# Editing a minibinder against a pimeloyl-ACP methyl ester carboxylesterase

Target, from Actinomycetes (possibly a single domain of the enzyme): MGHHPEPEATPLILLHGWPGAVTDFLDVIGPLTDPRSHGGDPDDAFHLVIPSLPGFGFSIPLAGPGMGTERMAGLFVELMSRLGYERYGVQGYDTGSWVAPEMAEQAPENVVGLHLNAMITFPYGEEEEKALEGADRRRWESMRDFNDGYLQCNGKRPQTVAYGLTDSPVGQLAWMVEKFKELTMPEEGLPEDSLDRDRMLTCVSVYWLTGTAGSAAQIYYENISANDWSGAGDGGEGEADSRSEGPGGWPTERGTVPTGVLLSAHDVTVRPWAERDHEIVRWTELGEGGHFLSLEKPDLLVGDIRAFFRDLR

Starting minibinder, 63 residues: LDDNTDVIVVLVINATAPGKLQIIFRFVNVDDDDPDDDLLVIFNIDLDTGDVDVEVRTASSLR

In silico complex, binder last:
């Protein structure tokens, strides 16, 4: 009696963010890989690829400078090729929501679809900002006014802060748990009211035990400050193109890979700006959850991922 | 390992059959042109019986 594999499962790479880790996806692994055992249709199964992003978790040390969004995407395109996957989906949130579209830009023949949550959007100029109404206006105002102290530290002086974080377990804990609280629902109460305590402590423990506070912040530095110090602006900018270097190397061409966006209640994604930059074929808005949706509402994330990729298999 | 090489640790989870799960920890040296050098720690799990078989291999040894 021979083994007969399930219908071909779609390979899916899951890209975590900051201050996340591969452990963010623990509650979605079972439902995504073995849907039959979790009340799902066996035909919705995925093969999962869950890297620790360079500089995070166990993907250390960084070999040198230059590990920004574009280079990360190139590494993951190469990774999927090494695994023998010619057609695959990409899912990402936060940092992963920047890396995922860049993978699709570099490998449009291989990436069948992008699924994004906690997606960050920016206006191309004042006219787009002034044109916003309703919920999109509120989301932009919330994004513009958010507590960005961590971003400024990570983007400009990650190493200085990292010395303190690697010497103090409670310092590392406070640094991360503040983001867990600020970016999840409900907004009131303790961090444990939004996220399971053991999951938060597991994530913090990964950073503490691997000593990755500094290296995990380096992607912010590479995307924000290293671009500001480029001498290429005085030599090459006048002839190449007029695109502004923004955080994450914002694309000036609209993506062509089918894209699904999942917007939690706490998310600040501006829909017309996402549609400007991506071929959005699915848009889902939730009345609950926040930035860390795989931890907060794993069943809702799994359901939207399944629905999105069902039509792209 | 050389301080000038990037190493990525990847969790690969294969949905191979009903009740069968394969979990692979793959250690990828991204500066190495030969993927056959990747170290694999493979867990083959029968979810119905709870049996676990563990293998440690390089990618080349799977050929």
């Amino acid at each position: 009696m021979g083994h007969h594999p399930e219908p071909e499962a779609t390979p899916l790479i899951l890209l975590h963010g900051w201050p996340g880790a591969v452990t963010d996806f623990l509650d979605v692994i079972g439902p995504l890989t073995d849907p039959r055992s979790h009340g799902g249709d066996p035909d919705d199964a995925f093969h999962l690829v869950i890297p620790s992003l360079p500089g995070f978790g166990f993907s250390i040390p960084l070999a040198g400078p230059g590990m920004g969004t574009e280079r990360m995407a190139g590494l993951f395109v190469e990774l999927m090729s090494r695994l023998g996957y010619e057609r695959y989906g990409v899912q990402g949130y936060d940092t992963g929501s920047w890396v995922a579209p860049e993978m699709a830009e570099q490998a449009p023949e291989n990436v069948v679809g992008l699924h994004l949550n906690a997606m960050i959007t920016f206006p191309y100029g004042e006219e787009e900002e002034k044109a916003l109404e309703g919920a999109d206006r509120r989301r932009w105002e919330s994004m513009r006014d958010f507590n960005d102290g961590y971003l400024q530290c990570n983007g400009k002086r990650p190493q200085t802060v990292a010395y303190g974080l690697t010497d103090s377990p409670v310092g590392q804990l406070a640094w991360m748990v503040e983001k867990f609280k600020e970016l999840t629902m409900p907004e009131e109460g303790l961090p444990e009211d939004s996220l399971d305590r053991d999951r938060m402590l597991t994530c913090v423990s990964v950073y503490w035990l691997t000593g990755t506070a500094g290296s995990a912040a380096q992607i912010y530095y590479e995307n924000i400050s290293a671009n500001d110090w480029s001498g290429a602006g005085d030599g090459g900018e006048g002839e190449a193109d007029s695109r502004s270097e923004g955080p994450g190397g914002w694309p000036t061409e609209r993506g062509t890979v089918p894209t699904g966006v999942l917007l939690s209640a706490h998310d600040v994604t501006v829909r017309p700006w996402a549609e400007r930059d991506h071929e959005i074929v699915r848009w889902t808005e939730l009345g609950e959850g926040g930035h860390f949706l795989s931890l907060e509402k794993p069943d809702l994330l799994v359901g939207d991922i399944r629905a999105f990729f069902r039509d792209l298999r | 390992l050389d301080d000038n090489t990037d190493v990525i640790v990847v969790l690969v989870i294969n949905a191979t059959a009903p009740g069968k799960l394969q979990i692979i920890f793959r250690f990828v040296n991204v500066d190495d042109d030969d993927p056959d050098d990747d170290l694999l720690v493979i867990f083959n799990i029968d979810l119905d019986t709870g049996d676990v078989d563990v293998e440690v291999r390089t990618a080349s040894s799977l050929r």

At the site, the binder's first strand pairs with the target's backbone at Leu48, Ile50 and Ser52. Its second strand and the following loop meet a target helix bearing Leu75, Leu79, Arg82 and Leu83.

Nothing here is measured in a laboratory: both structures and outcomes are computed. Each trial edits the incumbent, the best design so far, and is compared with it.

## 1. Val7Met

What happens when Val7Met lengthens a side chain in the binder's first strand?

Result: The prediction is about level, so Val7 stays. Valine only grazes target Ser59 and Ile60, and methionine adds a similarly faint touch on Pro61. Binder Ile13 also gains contact with target Ile50, without evident benefit.

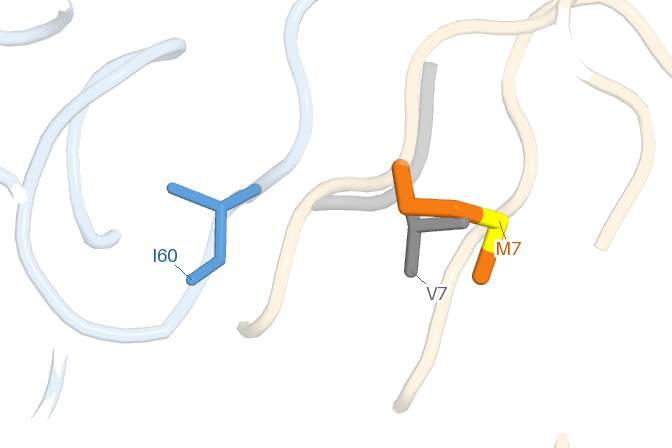
Val7Met beside target Ile60, with the old side chain gray, the new one orange and the target blue. Each close-up shows one of several predicted models, with close polar atoms joined by dashes; only those that persist from model to model count as bonds in the text.

## 2. Asn4Asp

Does Asn4Asp, adding negative charge to the binder's opening loop, matter?

Result: Predicted binding is essentially unchanged, and the incumbent stands. Both residues merely brush target Ala63, and the charge finds no steady partner.

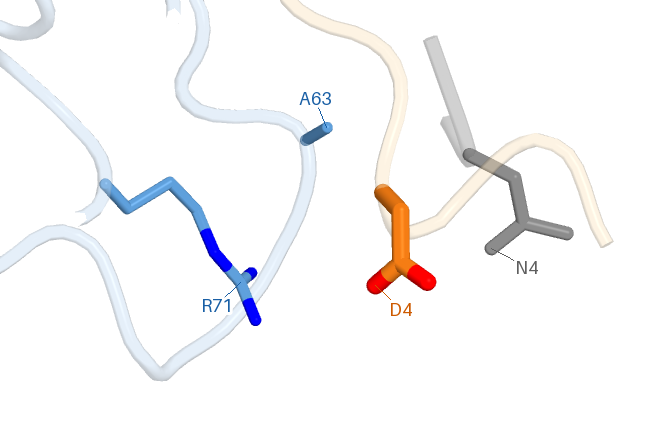
Asn4Asp near target Ala63 and Arg71, with the old binder overlaid on the new pose.

## 3. Leu11Glu

How does the binder's first strand respond to the acidic edit Leu11Glu?

Result: The variant is predicted to bind worse and is dropped. Leu11 lies against target Ile50 and shares a backbone hydrogen bond with it. With glutamate, the binder cannot be placed reliably, perhaps because this nonpolar surface offers a carboxylate nothing in exchange for lost water.

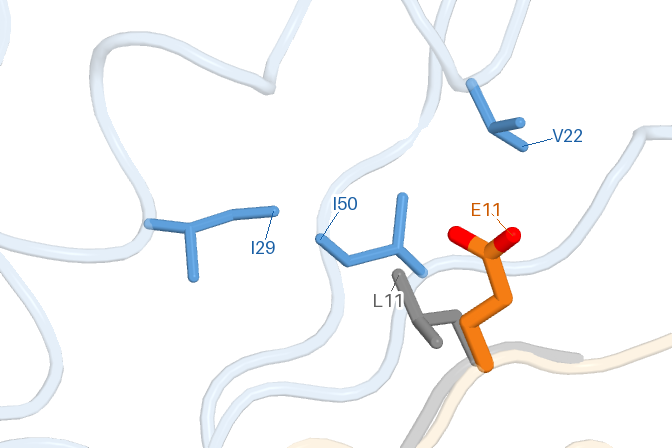
Leu11Glu among target Val22, Ile29 and Ile50.

## 4. Ala17Arg

What does Ala17Arg do at the end of the binder's first strand?

Result: The designs come out about even in the prediction, so Ala17 remains. Alanine skims target Glu6. Arginine could in principle pair with that acid, but makes no lasting target contact.

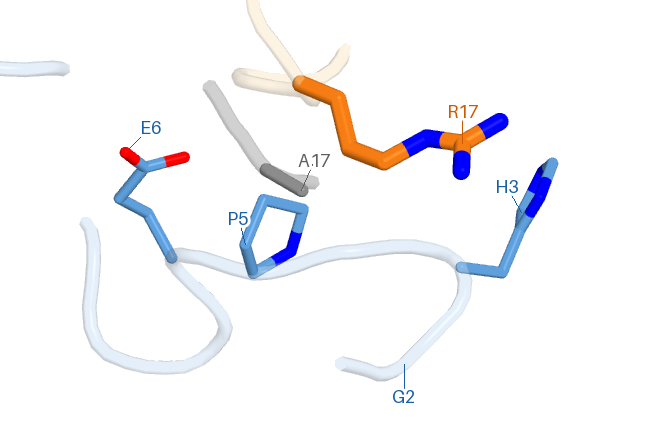
Ala17Arg near target Gly2, His3, Pro5 and Glu6.

## 5. Leu11Tyr

How does an aromatic ring, introduced by Leu11Tyr, fare in the same strand?

Result: It comes out behind in the prediction, and leucine stays. Where Leu11 rests on target Ile50, the tyrosine variant has no dependable placement. Its bulk or polar hydroxyl may fit poorly here.

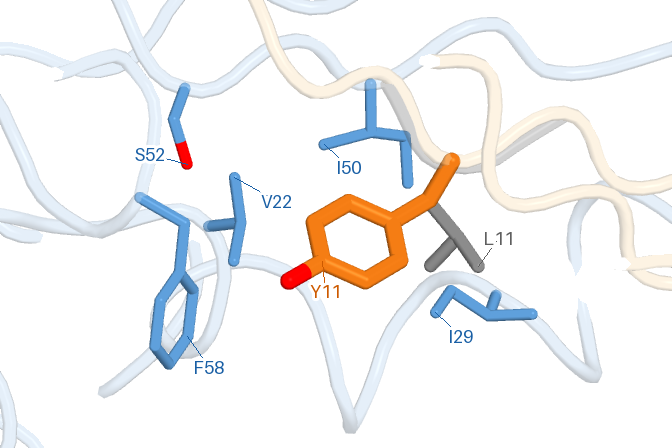
Leu11Tyr with target Val22, Ile29, Ile50, Ser52 and Phe58.

## 6. Val30Met

What follows from Val30Met, in the loop after the binder's second strand?

Result: This design is predicted to bind better and becomes the incumbent. Valine reaches only target Leu75, whereas methionine also meets Glu78 and Leu79. The longer, flexible side chain probably covers the helix more fully. Binder Ile13 gains contact with target Ile50 too, though that brings no advantage in trial 1.

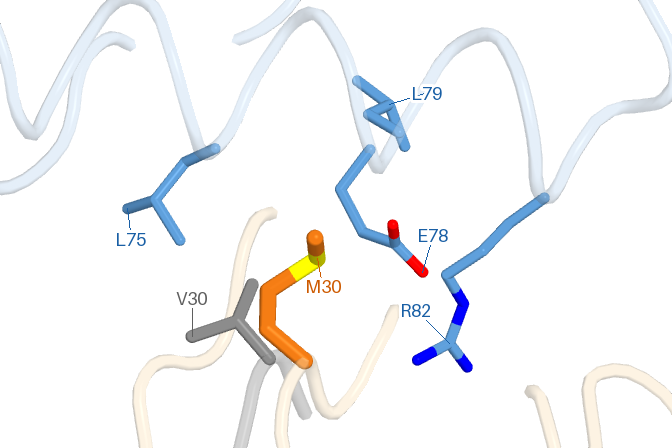
Val30Met facing target Leu75, Glu78, Leu79 and Arg82.

## 7. Ile8Ala and Met30Val

What if Ile8Ala, in the binder's first strand, accompanies the loop reversion Met30Val?

Result: The pair falls far behind in the prediction and is discarded. In the incumbent, Ile8 sits against target Pro54 and Met30 spans the helix; the variant has no reliable bound arrangement. It differs from the starting design only by Ile8Ala, which suggests that isoleucine's nonpolar bulk matters, beyond the cost of giving up methionine.

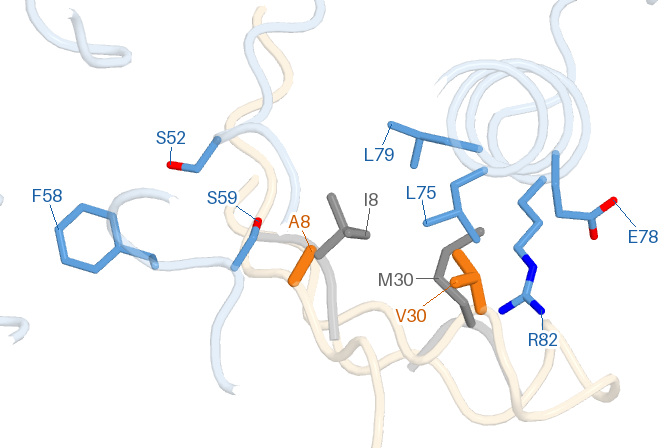
Ile8Ala and Met30Val with target residues including Phe58, Leu75, Glu78 and Leu79.

## 8. Leu11Phe and Pro18Tyr

How do Leu11Phe in the binder's first strand and Pro18Tyr in the next loop fare together?

Result: Predicted binding is worse, so neither is kept. Phe11 retains the backbone bond to target Ile50 and adds contacts with Val22 and Phe58. Pro18's contact with target His3 gives way to a glancing one between Tyr18 and target Arg36, while binder Thr16 gains a backbone bond to target Thr33. These contacts do not readily explain the setback, and neither edit can be blamed alone.

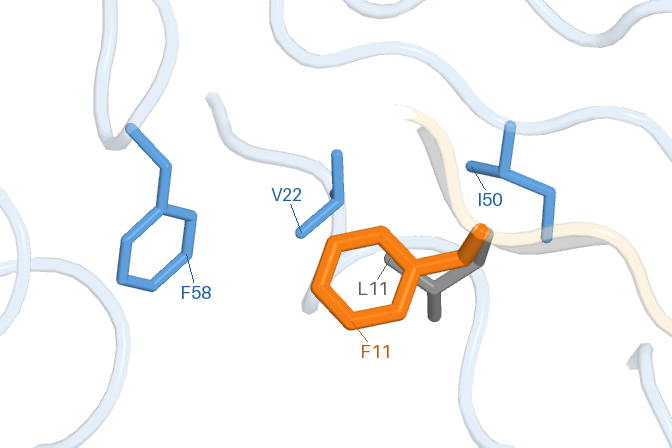
Leu11Phe beside target Val22, Ile50 and Phe58.

## 9. Asn14Arg

What is the effect of Asn14Arg, a positive charge in the binder's first strand?

Result: It comes out ahead in the prediction and joins Met30 in the incumbent. Both asparagine and arginine lie against target His47, and binder Ile13 loses its packing against target Leu48. The contacts leave the gain unexplained.

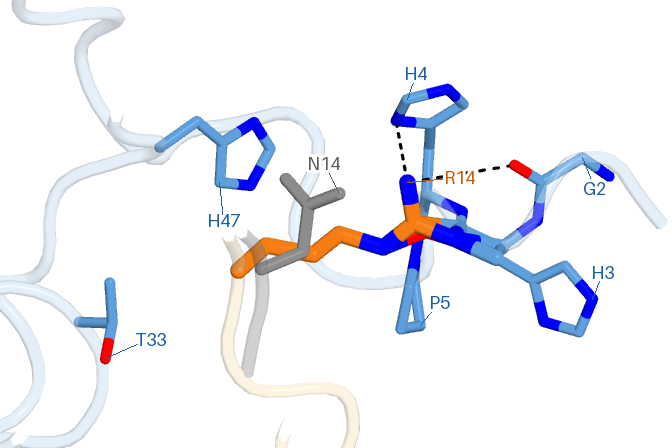
Asn14Arg near target His47, Thr33 and Gly2 through Pro5.

## 10. Met30Gly

What happens when Met30Gly puts glycine in the binder loop facing the helix?

Result: The design is predicted to bind worse, and Met30 is retained. Its contacts with target Leu75, Glu78 and Leu79 vanish with glycine. Binder Asp6 also loses its salt bridge to target Arg71 and its contact with Leu75, and binder Asp32 loses its backbone bond to target Arg82. Methionine thus seems to steady neighbouring interactions as well.

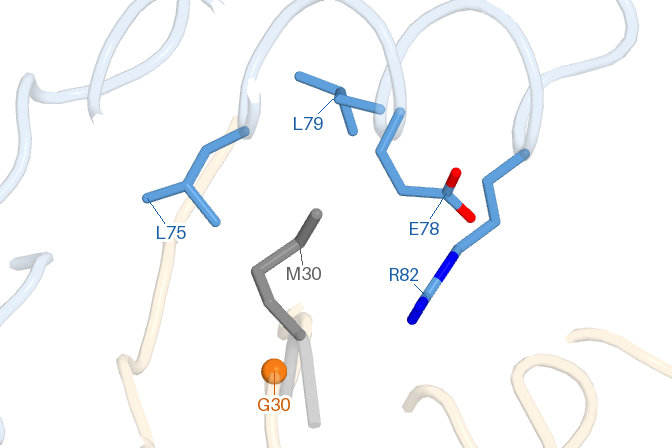
Met30Gly opposite target Leu75, Glu78, Leu79 and Arg82.

## 11. Val10Met and Thr16Ile

How does the binder's first strand take the larger side chains of Val10Met and Thr16Ile?

Result: The prediction puts the pair behind, leaving the incumbent in place. Met10 keeps target Pro51 and Leu79 but trades Val49 and Ile50 for Leu83. Ile16 grazes target Glu6, where threonine has no steady partner. Elsewhere, binder Ile8 and Ile13 gain packing while Asp6, Arg14 and Ala15 lose some. Compact valine may seat the strand better, but the edits are not tested separately.

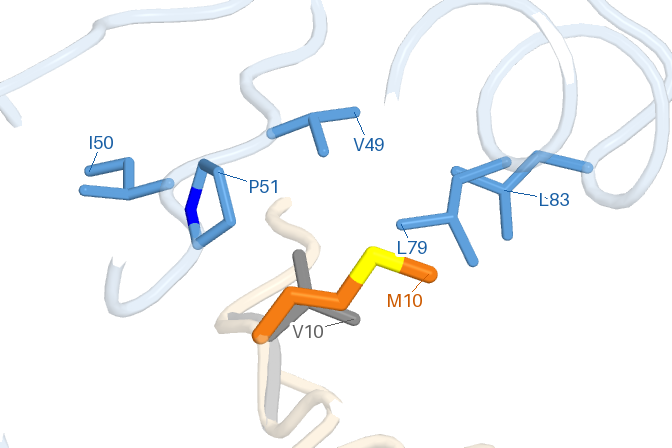
Val10Met among target Val49, Ile50, Pro51, Leu79 and Leu83.

## 12. Asn4Gly

Does Asn4Gly, removing a side chain from the binder's opening loop, change anything?

Result: Predicted binding holds about steady, and Asn4 stays. Glycine brushes target Ala63 just as asparagine and aspartate do, so this side chain appears to contribute little.

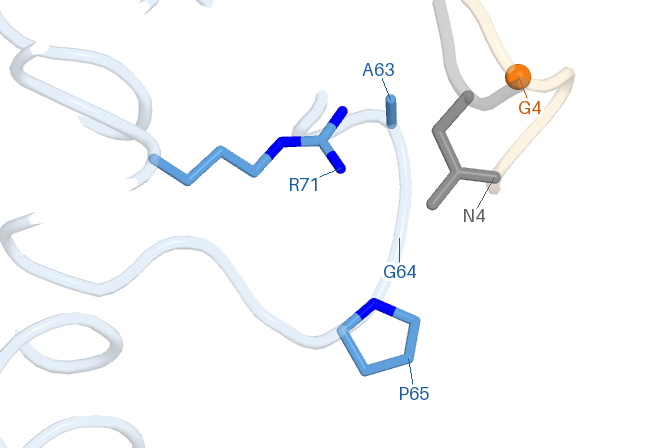
Asn4Gly near target Ala63, Gly64, Pro65 and Arg71.

## 13. Thr5Asp and Asp33Pro

What comes of editing two binder loops with Thr5Asp and Asp33Pro?

Result: Together they are predicted to bind better, and both enter the incumbent. Asp5 lightly touches target Pro61 as well as Ala63, which threonine already grazes. Pro33 skims target Arg82, whereas Asp33 has no steady contact, and binder Asp34 gains a backbone hydrogen bond to that arginine. Proline may stiffen the loop in a suitable shape, although the credit cannot be divided between the edits.

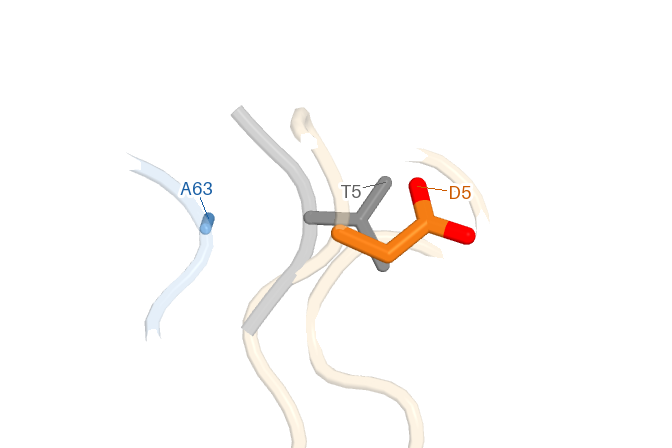
Thr5Asp beside target Ala63.

## 14. Ile24Val

What does shortening a side chain with Ile24Val do in the binder's second strand?

Result: The prediction is roughly a tie, so Ile24 remains. Neither residue keeps contact with the target, and valine preserves the branched shape that suits a strand.

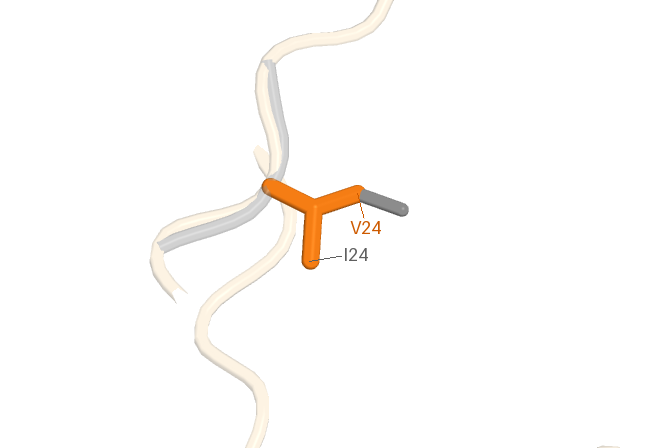
Ile24Val, with no target residue near enough to draw.

## 15. Asp32Gln

How does Asp32Gln, exchanging an acid for a longer amide, affect the binder loop beside the helix?

Result: It comes out behind in the prediction, and Asp32 stays. Either residue bonds to target Arg82 through its backbone, but with glutamine that arginine loses its hydrogen bond to binder Asp34, its packing with Pro35 and its salt bridge to Asp38. New hydrogen bonds from binder Asp6 to target Ala63 and from binder Met30 to target Arg82 apparently fail to compensate. Aspartate may help shape the loop.

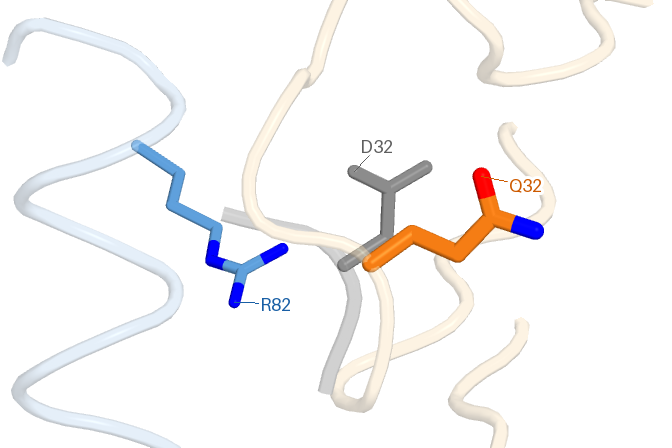
Asp32Gln beside target Arg82.

## The final design

The best design carries Thr5Asp, Asn14Arg, Val30Met and Asp33Pro, and is predicted to bind far better than the start, with a confidently modelled interface.

Final sequence: LDDNDDVIVVLVIRATAPGKLQIIFRFVNMDDPDPDDDLLVIFNIDLDTGDVDVEVRTASSLR

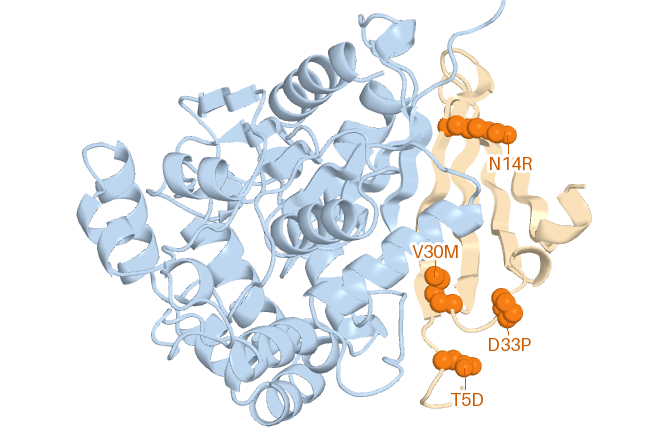
The final complex, with the target pale blue, the binder pale orange and side chains that differ from the start as orange spheres.

## What this target wants

The predictions favor a largely nonpolar binder strand, with Val9, Leu11 and Ile13 pairing through their backbones with target Ser52, Ile50 and Leu48. Along it, they support bulky Ile8 against target Pro54, leucine over glutamate or tyrosine at position 11 and, more tentatively, compact Val10. Arginine is preferred to asparagine at binder position 14, for unclear reasons.

At the helix, they favor a long nonpolar side chain at binder position 30, with methionine covering target Leu75, Glu78 and Leu79. Binder Asp6 pairs with target Arg71, while binder Asp32, Asp34, Pro35 and Asp38 surround target Arg82. Binder Asp5 and Pro33 are favored as a pair.

They argue against shrinking binder residues 8 or 30 and against glutamine at 32. The edits tried at binder positions 4, 7, 17 and 24, which have little or no target contact, make no clear difference.